Tuning a minibinder against a bacterial STAS domain protein

The surface this binder covers, on a bacterial STAS domain-containing protein, is made of helices and their neighbouring loops. It mixes hydrophobic side chains with polar and charged ones. The binder has 91 residues, and each design makes one swap in the best design so far.

Target sequence: MNYSYEAAGGSLLFRISGDLTMFNVSRLVEGITRAWGENSARQVVLYGDDVSLIDSAAFGMLIKAHAGLLEDGGRICFIGLRPHILSALQQLHLDETLRVYDSLAEASEDSLPLRPLNGGRGQRAIEL

Starting binder: SRRVEGMTLEELREEAESYKEAEIEIEEDFDKSIEAFKEAVKEARERGVPEEDIERKEREFLESMEFMLRLFRRRRRRFLREVRRFLRRRR

Predicted structure:
Amino acid sequence: MNYSYEAAGGSLLFRISGDLTMFNVSRLVEGITRAWGENSARQVVLYGDDVSLIDSAAFGMLIKAHAGLLEDGGRICFIGLRPHILSALQQLHLDETLRVYDSLAEASEDSLPLRPLNGGRGQRAIEL
Amino acid sequence: SRRVEGMTLEELREEAESYKEAEIEIEEDFDKSIEAFKEAVKEARERGVPEEDIERKEREFLESMEFMLRLFRRRRRRFLREVRRFLRRRR
């Protein structure tokens, strides 16, 4: 599993390739946590087009990381997942927790609450 | 709250069955993950990975599985409460 990230437009954009498993996902989560602490951002966006597998422990770690970011007014979401991964997420009813978008524009629009984050965050499905 | 609004009784039954099916799949996937974890621990010990690192990974693995189950069960309970509230309003 390899990843890189960049900060752009209030988002931290992570590009991930390979498998996300119980043995490598903690390295990604540590990277996300570090990037979040070093930047001013509204969300973490994971580009999942090159991810071939996400096992249950990896989903659990990502959901736990997402819950941690919610406490700071942020979130984790995906742009693109391969069909079998997306289907698994939807069938498990986890797609309302880890949102999946077709584009950064869609993700960015959903990251804007009805009020500014400091005064009105969390009016939609940002919460667990 | 509005998740169940406008659903028919058949749609509510299908959604409830979907939650039941998802719980079974999560449990089966956890069983598979436990077996994969045991093999990885065996390999890590053969490579001489420090026991401290193995124990930390085991704790992380178990905590993530527990968290996912708790989240799923909370969402199922929330769905069932919304169904119950919705049906009471229709009486």
């Amino acid at each position: 599993m390899n990843y890189s990230y960049e900060a752009a437009g209030g988002s931290l954009l992570f590009r991930i390739s390979g498998d996300l498993t119980m043995f490598n996902v903690s390295r990604l989560v540590e990277g996300i946590t570090r990037a979040w602490g070093e930047n001013s951002a509204r969300q973490v966006v994971l580009y999942g087009d090159d991810v071939s597998l996400i096992d249950s422990a990896a989903f659990g770690m990502l959901i736990k990381a997402h819950a941690g970011l919610l406490e700071d007014g942020g979130r984790i979401c995906f742009i693109g997942l391969r069909p079998h991964i997306l289907s698994a997420l939807q069938q498990l009813h986890l797609d309302e927790t880890l949102r999946v978008y077709d584009s950064l524009a869609e993700a960015s629009e959903d990251s804007l609450p009805l009020r500014p984050l400091n005064g009105g965050r969390g009016q939609r499905a940002i919460e667990l | 709250s509005r998740r169940v609004e406008g659903m028919t009784l058949e749609e509510l039954r299908e959604e409830a069955e979907s939650y039941k099916e998802a719980e079974i799949e999560i449990e089966e996937d956890f069983d598979k993950s436990i077996e994969a974890f045991k093999e990885a621990v065996k390999e890590a010990r053969e490579r001489g990975v420090p026991e401290e690192d193995i124990e930390r990974k085991e704790r992380e693995f178990l905590e993530s599985m527990e968290f996912m189950l708790r989240l799923f069960r909370r969402r199922r309970r929330r769905f069932l409460r919304e169904v119950r509230r919705f049906l009471r309003r229709r009486r």

Every structure and outcome here is a computed prediction, untested at the bench.

Problem: Should Met68Gly, in the binder's second helix, make it bind worse than the starting design?

Solution: Yes, it is predicted to bind worse. Neither version settles into a reliable position on the target, so contacts cannot explain the loss. Glycine removes a hydrophobic side chain and tends to loosen helices, and either could matter. Met68 stays.

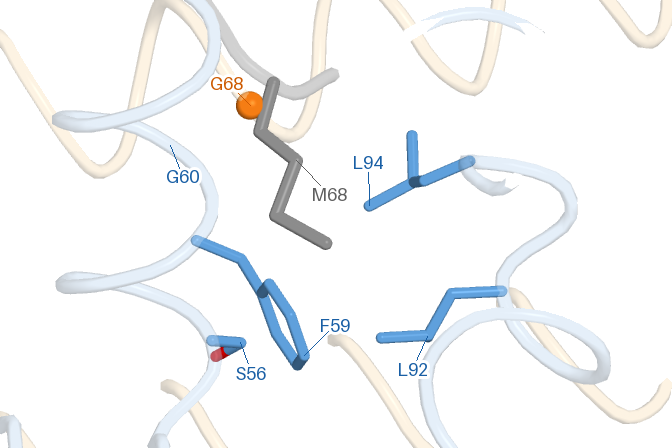
Met68Gly near target Ser56, Gly60, Leu92 and Leu94, with the old side chain gray, the new one orange and target residues blue. In every panel, a dashed line is a polar contact in that particular model; the text follows the consensus of the predictions, so the two can differ.

Problem: Is complex formation favoured or disfavoured by Ala22Trp, in the binder's first helix?

Solution: Disfavoured, in the prediction. Tryptophan may be too bulky here, though that is a guess while the binder's placement is uncertain both before and after. Ala22 stays.

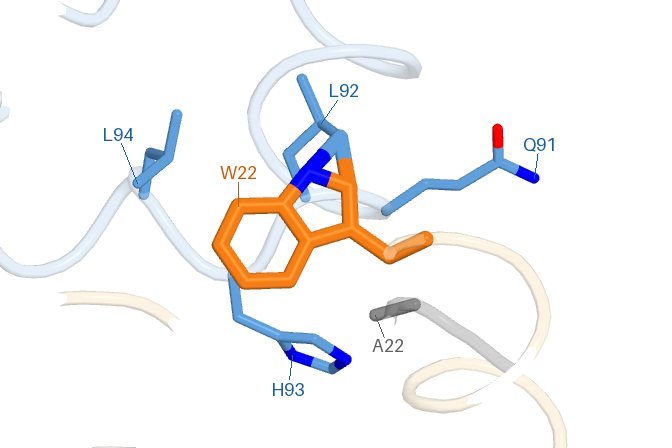
Ala22Trp with target Gln91, Leu92, His93 and Leu94.

Problem: How is binding affected by Arg74Ala, in the second helix?

Solution: Hardly at all, by the prediction. Neither version has a dependable pose to inspect, but the long, positive side chain appears to add little. The swap is set aside.

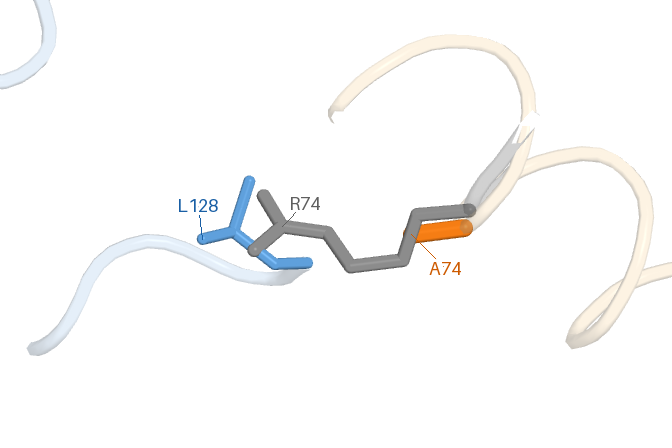
Arg74Ala with target Leu128.

Problem: Does binding drop with Ala40Trp, in the first helix?

Solution: No, predicted binding climbs. The previously uncertain binder now takes a defined position, with Trp40 resting against target Phe23. The broad indole ring probably covers this aromatic loop residue as alanine's methyl group cannot, giving the binder an anchor. This becomes the best design so far.

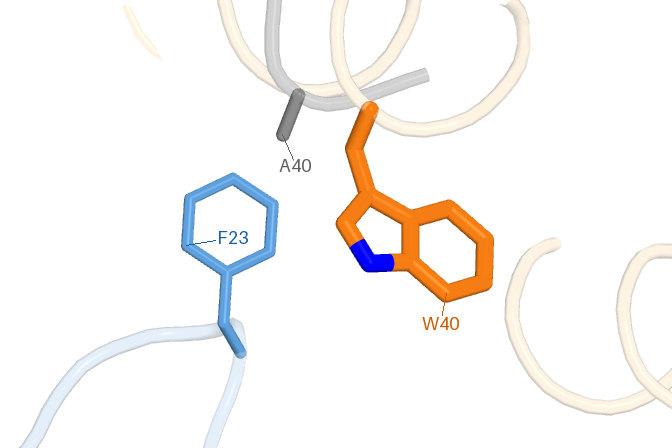
Ala40Trp with target Phe23.

Problem: Should adding Arg81His, in the second helix, weaken the Trp40 design?

Solution: No, it is expected to bind about the same. Neither arginine nor histidine holds a lasting contact with the target, which likely explains why size and charge matter so little. Arg81 stays.

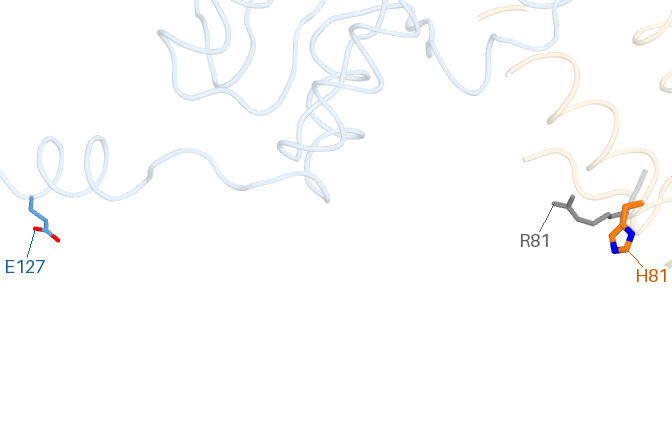
Arg81His with target Glu127.

Problem: Does Arg78Ala, a turn earlier on that helix, favour or disfavour the complex?

Solution: Neither; predicted formation is essentially unaffected. The arginine has no stable partner on the target, and alanine finds none, so the trim seems to cost nothing. It is not carried forward.

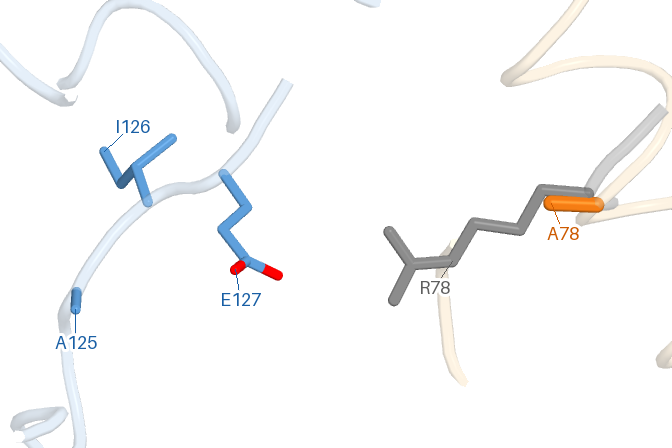
Arg78Ala with target Ala125, Ile126 and Glu127.

Problem: What does Tyr19Phe, in the first helix, do to binding?

Solution: Very little, as modelled. Both rings lie against target His93, suggesting that tyrosine's hydroxyl is dispensable. Elsewhere, binder Phe30 loses touch with target Ser56, and binder Met68 with target Gly60, at no evident cost. Tyr19 stays.

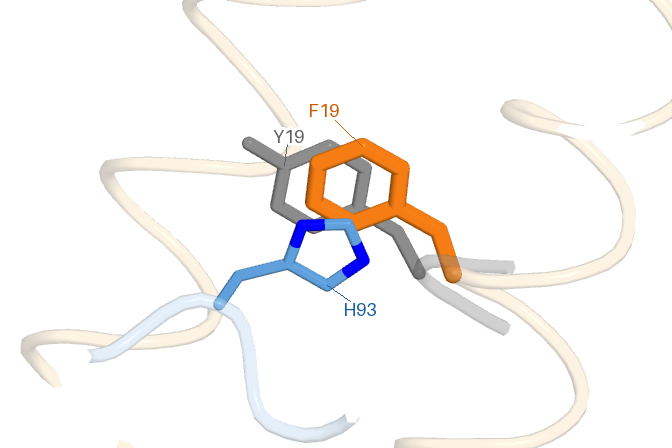
Tyr19Phe with target His93.

Problem: Consider Met68Gln, in the second helix: does binding drop?

Solution: Yes, it is predicted to drop. In the best design so far, Met68 nestles against target Ser56, Gly60, Leu92 and Leu94. With glutamine, the binder can no longer be placed reliably. The two side chains are similar in length, so the likely trouble is burying a polar amide beside two leucines. Met68 stays.

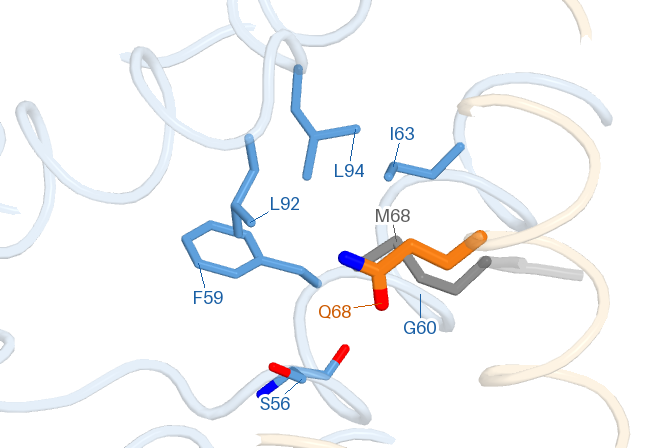
Met68Gln with target Ser56, Gly60, Leu92 and Leu94.

Problem: Should Arg3Thr, in the loop at the start of the binder, make binding worse?

Solution: No, the prediction is about the same. Arg3 forms a salt bridge with target Glu96, while threonine makes no persistent contact. Such bridges often add little when water competes for both charges, which may be the case here. The swap is left out.

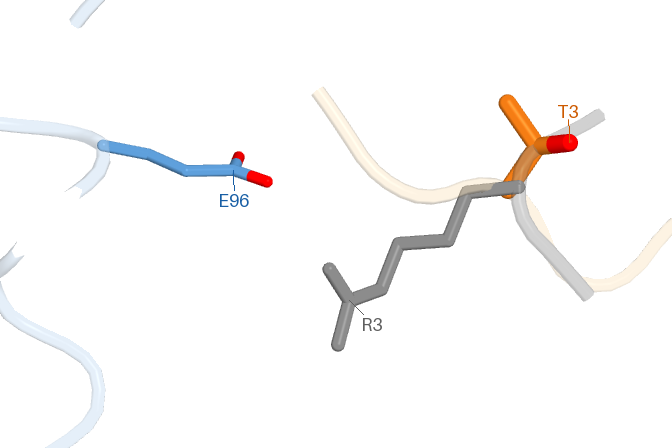
Arg3Thr with target Glu96.

Problem: Is the complex favoured or disfavoured by Arg3Lys?

Solution: Neither, according to the model. Lysine keeps the positive charge but loses the bridge to target Glu96 and only grazes target His93. Both replacements suggest that this bridge is optional. With nothing gained, Arg3 remains.

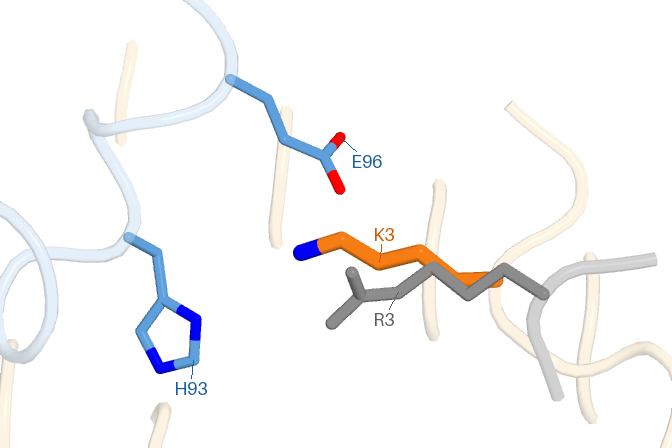
Arg3Lys with target His93 and Glu96.

Problem: How is binding affected by Asp29Trp, in the first helix?

Solution: Negatively, in the prediction. Asp29 sits against target Ser56 and hydrogen bonds to it, whereas the tryptophan design has no trustworthy pose. A carboxylate suits a serine partner, and the large ring probably both forfeits that bond and crowds the site. Asp29 stays.

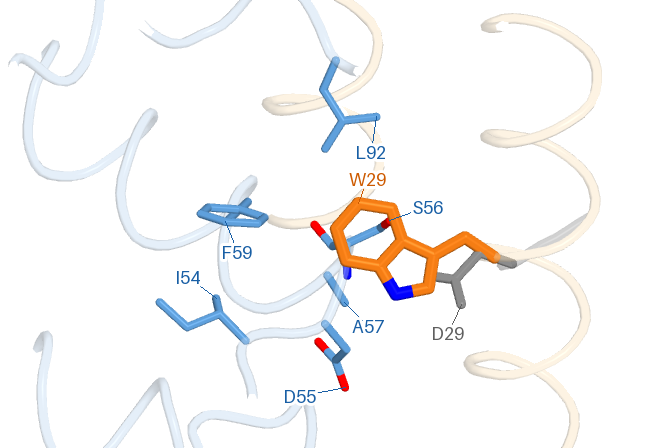
Asp29Trp laid onto the earlier design's pose, with target Asp55, Ser56, Ala57 and Leu92.

Problem: Does binding fall with Arg81Tyr, in the second helix?

Solution: No, predicted binding holds steady. Like arginine, tyrosine finds no regular partner here. A close approach between two negative charges, binder Glu60 and target Glu30, disappears without any clear benefit. The swap is not kept.

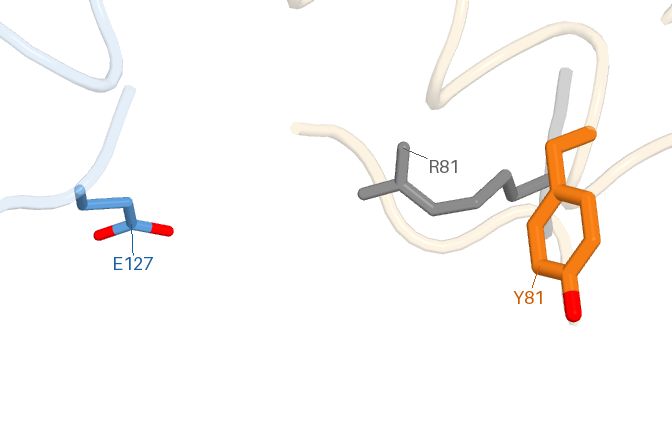
Arg81Tyr with target Glu127.

Problem: Should Arg81Asn bind worse than the best design so far?

Solution: No, it is expected to bind about equally. Position 81 again stays out of lasting contact. Binder Ser64 picks up target Ala57, binder Lys57 loses its hydrogen bond to target Ser26, and binder Glu60 parts from target Glu30. These shifts may be minor or may cancel. Arg81 stays.

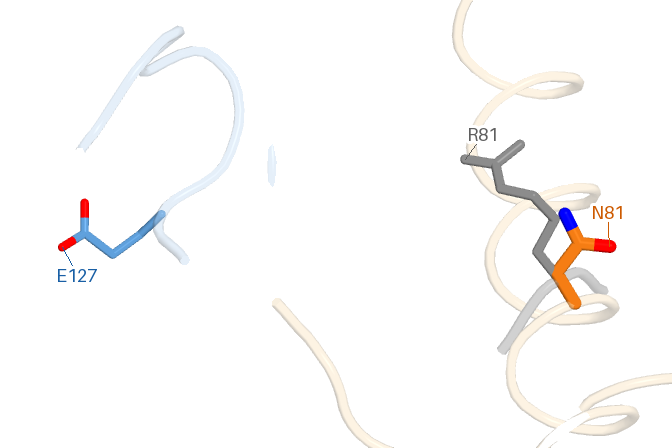
Arg81Asn with target Glu127.

Problem: Is complex formation favoured or disfavoured by Met68Leu, in the second helix?

Solution: Favoured, the model predicts. Leucine keeps methionine's contacts with target Ser56 and Leu94 but gives up Gly60 and Leu92. Binder Arg75 gains a hydrogen bond to the backbone of target His93, while binder Arg3 loses its bridge to target Glu96 and binder Leu71 leaves target Leu94.

Since leucine touches less of the target, the gain may come from fit: it is hydrophobic, comfortable in a helix and less floppy than methionine. A need for nonpolar bulk here would also account for the glycine and glutamine results. Leu68 joins Trp40 in the best design so far.

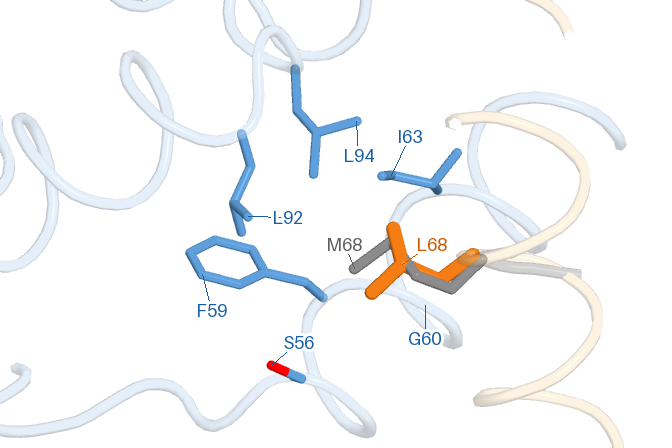
Met68Leu with target Ser56, Gly60, Leu92 and Leu94.

Problem: How does binding respond to Ser33Ile, in the first helix?

Solution: Predicted binding scarcely moves. Serine touches target Met22, and isoleucine also reaches target Asp55, Ser56 and Ala57. Binder Glu60 again separates from target Glu30. The added contacts bring no clear reward, perhaps because covering polar groups with a greasy side chain offsets the extra packing. Ser33 stays.

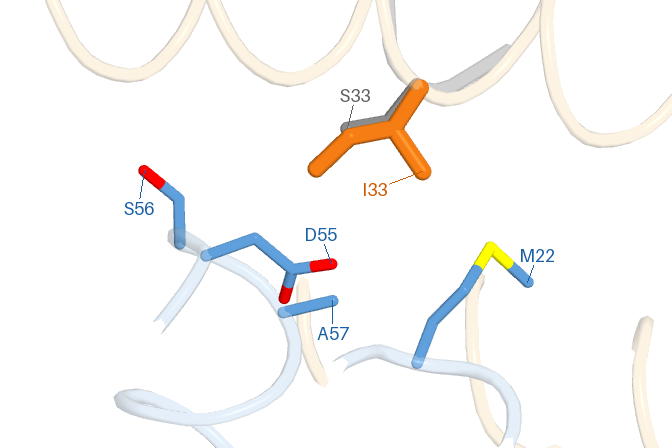
Ser33Ile with target Met22, Asp55, Ser56 and Ala57.

Problem: Consider Leu71Ala, in the second helix: does binding drop?

Solution: No, predicted binding climbs sharply. Leucine touches target Ile63 and Leu128, and alanine keeps only Ile63. Binder Asp29 gains packing against target Ser56, while binder Phe37 leaves target Phe23 and binder Arg75 loses hydrogen bonds to the target's His93 backbone and Thr97.

These changes, mostly losses, do not explain so large a gain. One possibility is that a small, helix-friendly side chain lets the binder seat more comfortably. Ala71 is kept.

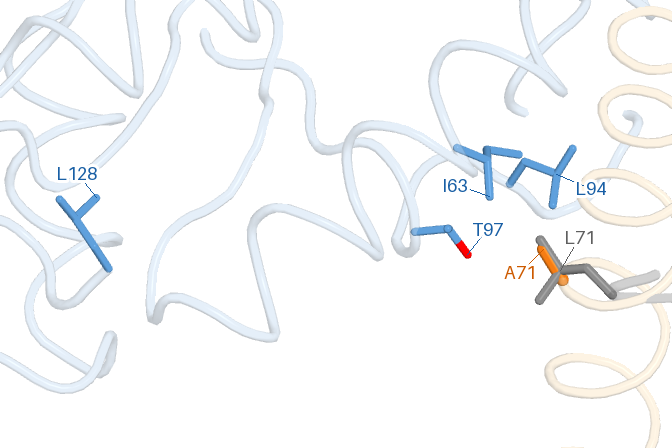
Leu71Ala with target Ile63, Leu94, Thr97 and Leu128.

The best design overall is Ala40Trp + Met68Leu + Leu71Ala. It is predicted to bind far better than the start, with a confidently modelled interface.

Final binder: SRRVEGMTLEELREEAESYKEAEIEIEEDFDKSIEAFKEWVKEARERGVPEEDIERKEREFLESMEFLLRAFRRRRRRFLREVRRFLRRRR

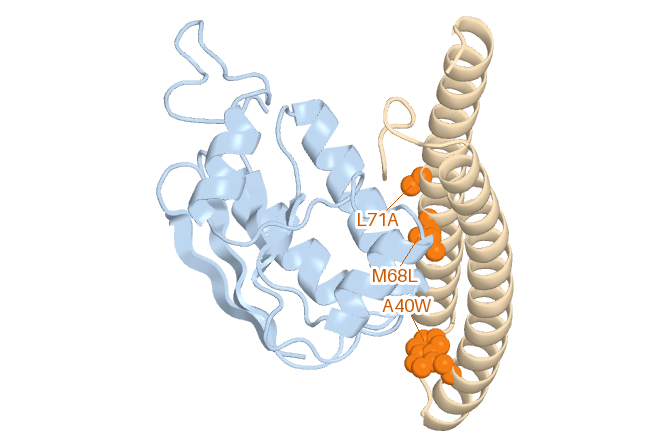
The final complex, with the target pale blue, the binder pale orange and the side chains of Ala40Trp + Met68Leu + Leu71Ala as orange spheres.

For this target, the predictions favour a large aromatic at binder position 40 against target Phe23, leucine at 68 against target Ser56 and Leu94, and a small side chain at 71 against target Ile63. They also prefer alanine to tryptophan at 22, beside target Leu92, and aspartate to tryptophan at 29, where it hydrogen bonds to target Ser56.

Other modelled contacts surround these, though most are not probed by a swap. On the binder's first helix, Ser18 and Tyr19 meet target His93, and Glu25 and Ile26 cover target Leu92. On the second, Phe61 lies against target Met22 and Ala57, Ser64 fits against target Ala57, Gly60 and Met61, and Lys57 hydrogen bonds to target Ser26 and the Phe23 backbone. Binder Glu63 and Arg75 form salt bridges with target Lys64 and Glu96, respectively.

The swaps tried at binder positions 3, 19, 33, 74, 78 and 81 make little predicted difference, even when they add contacts or break a salt bridge. The choices the predictions warn against are glycine or a polar amide at 68, tryptophan at 22 or 29, and leucine's bulk at 71.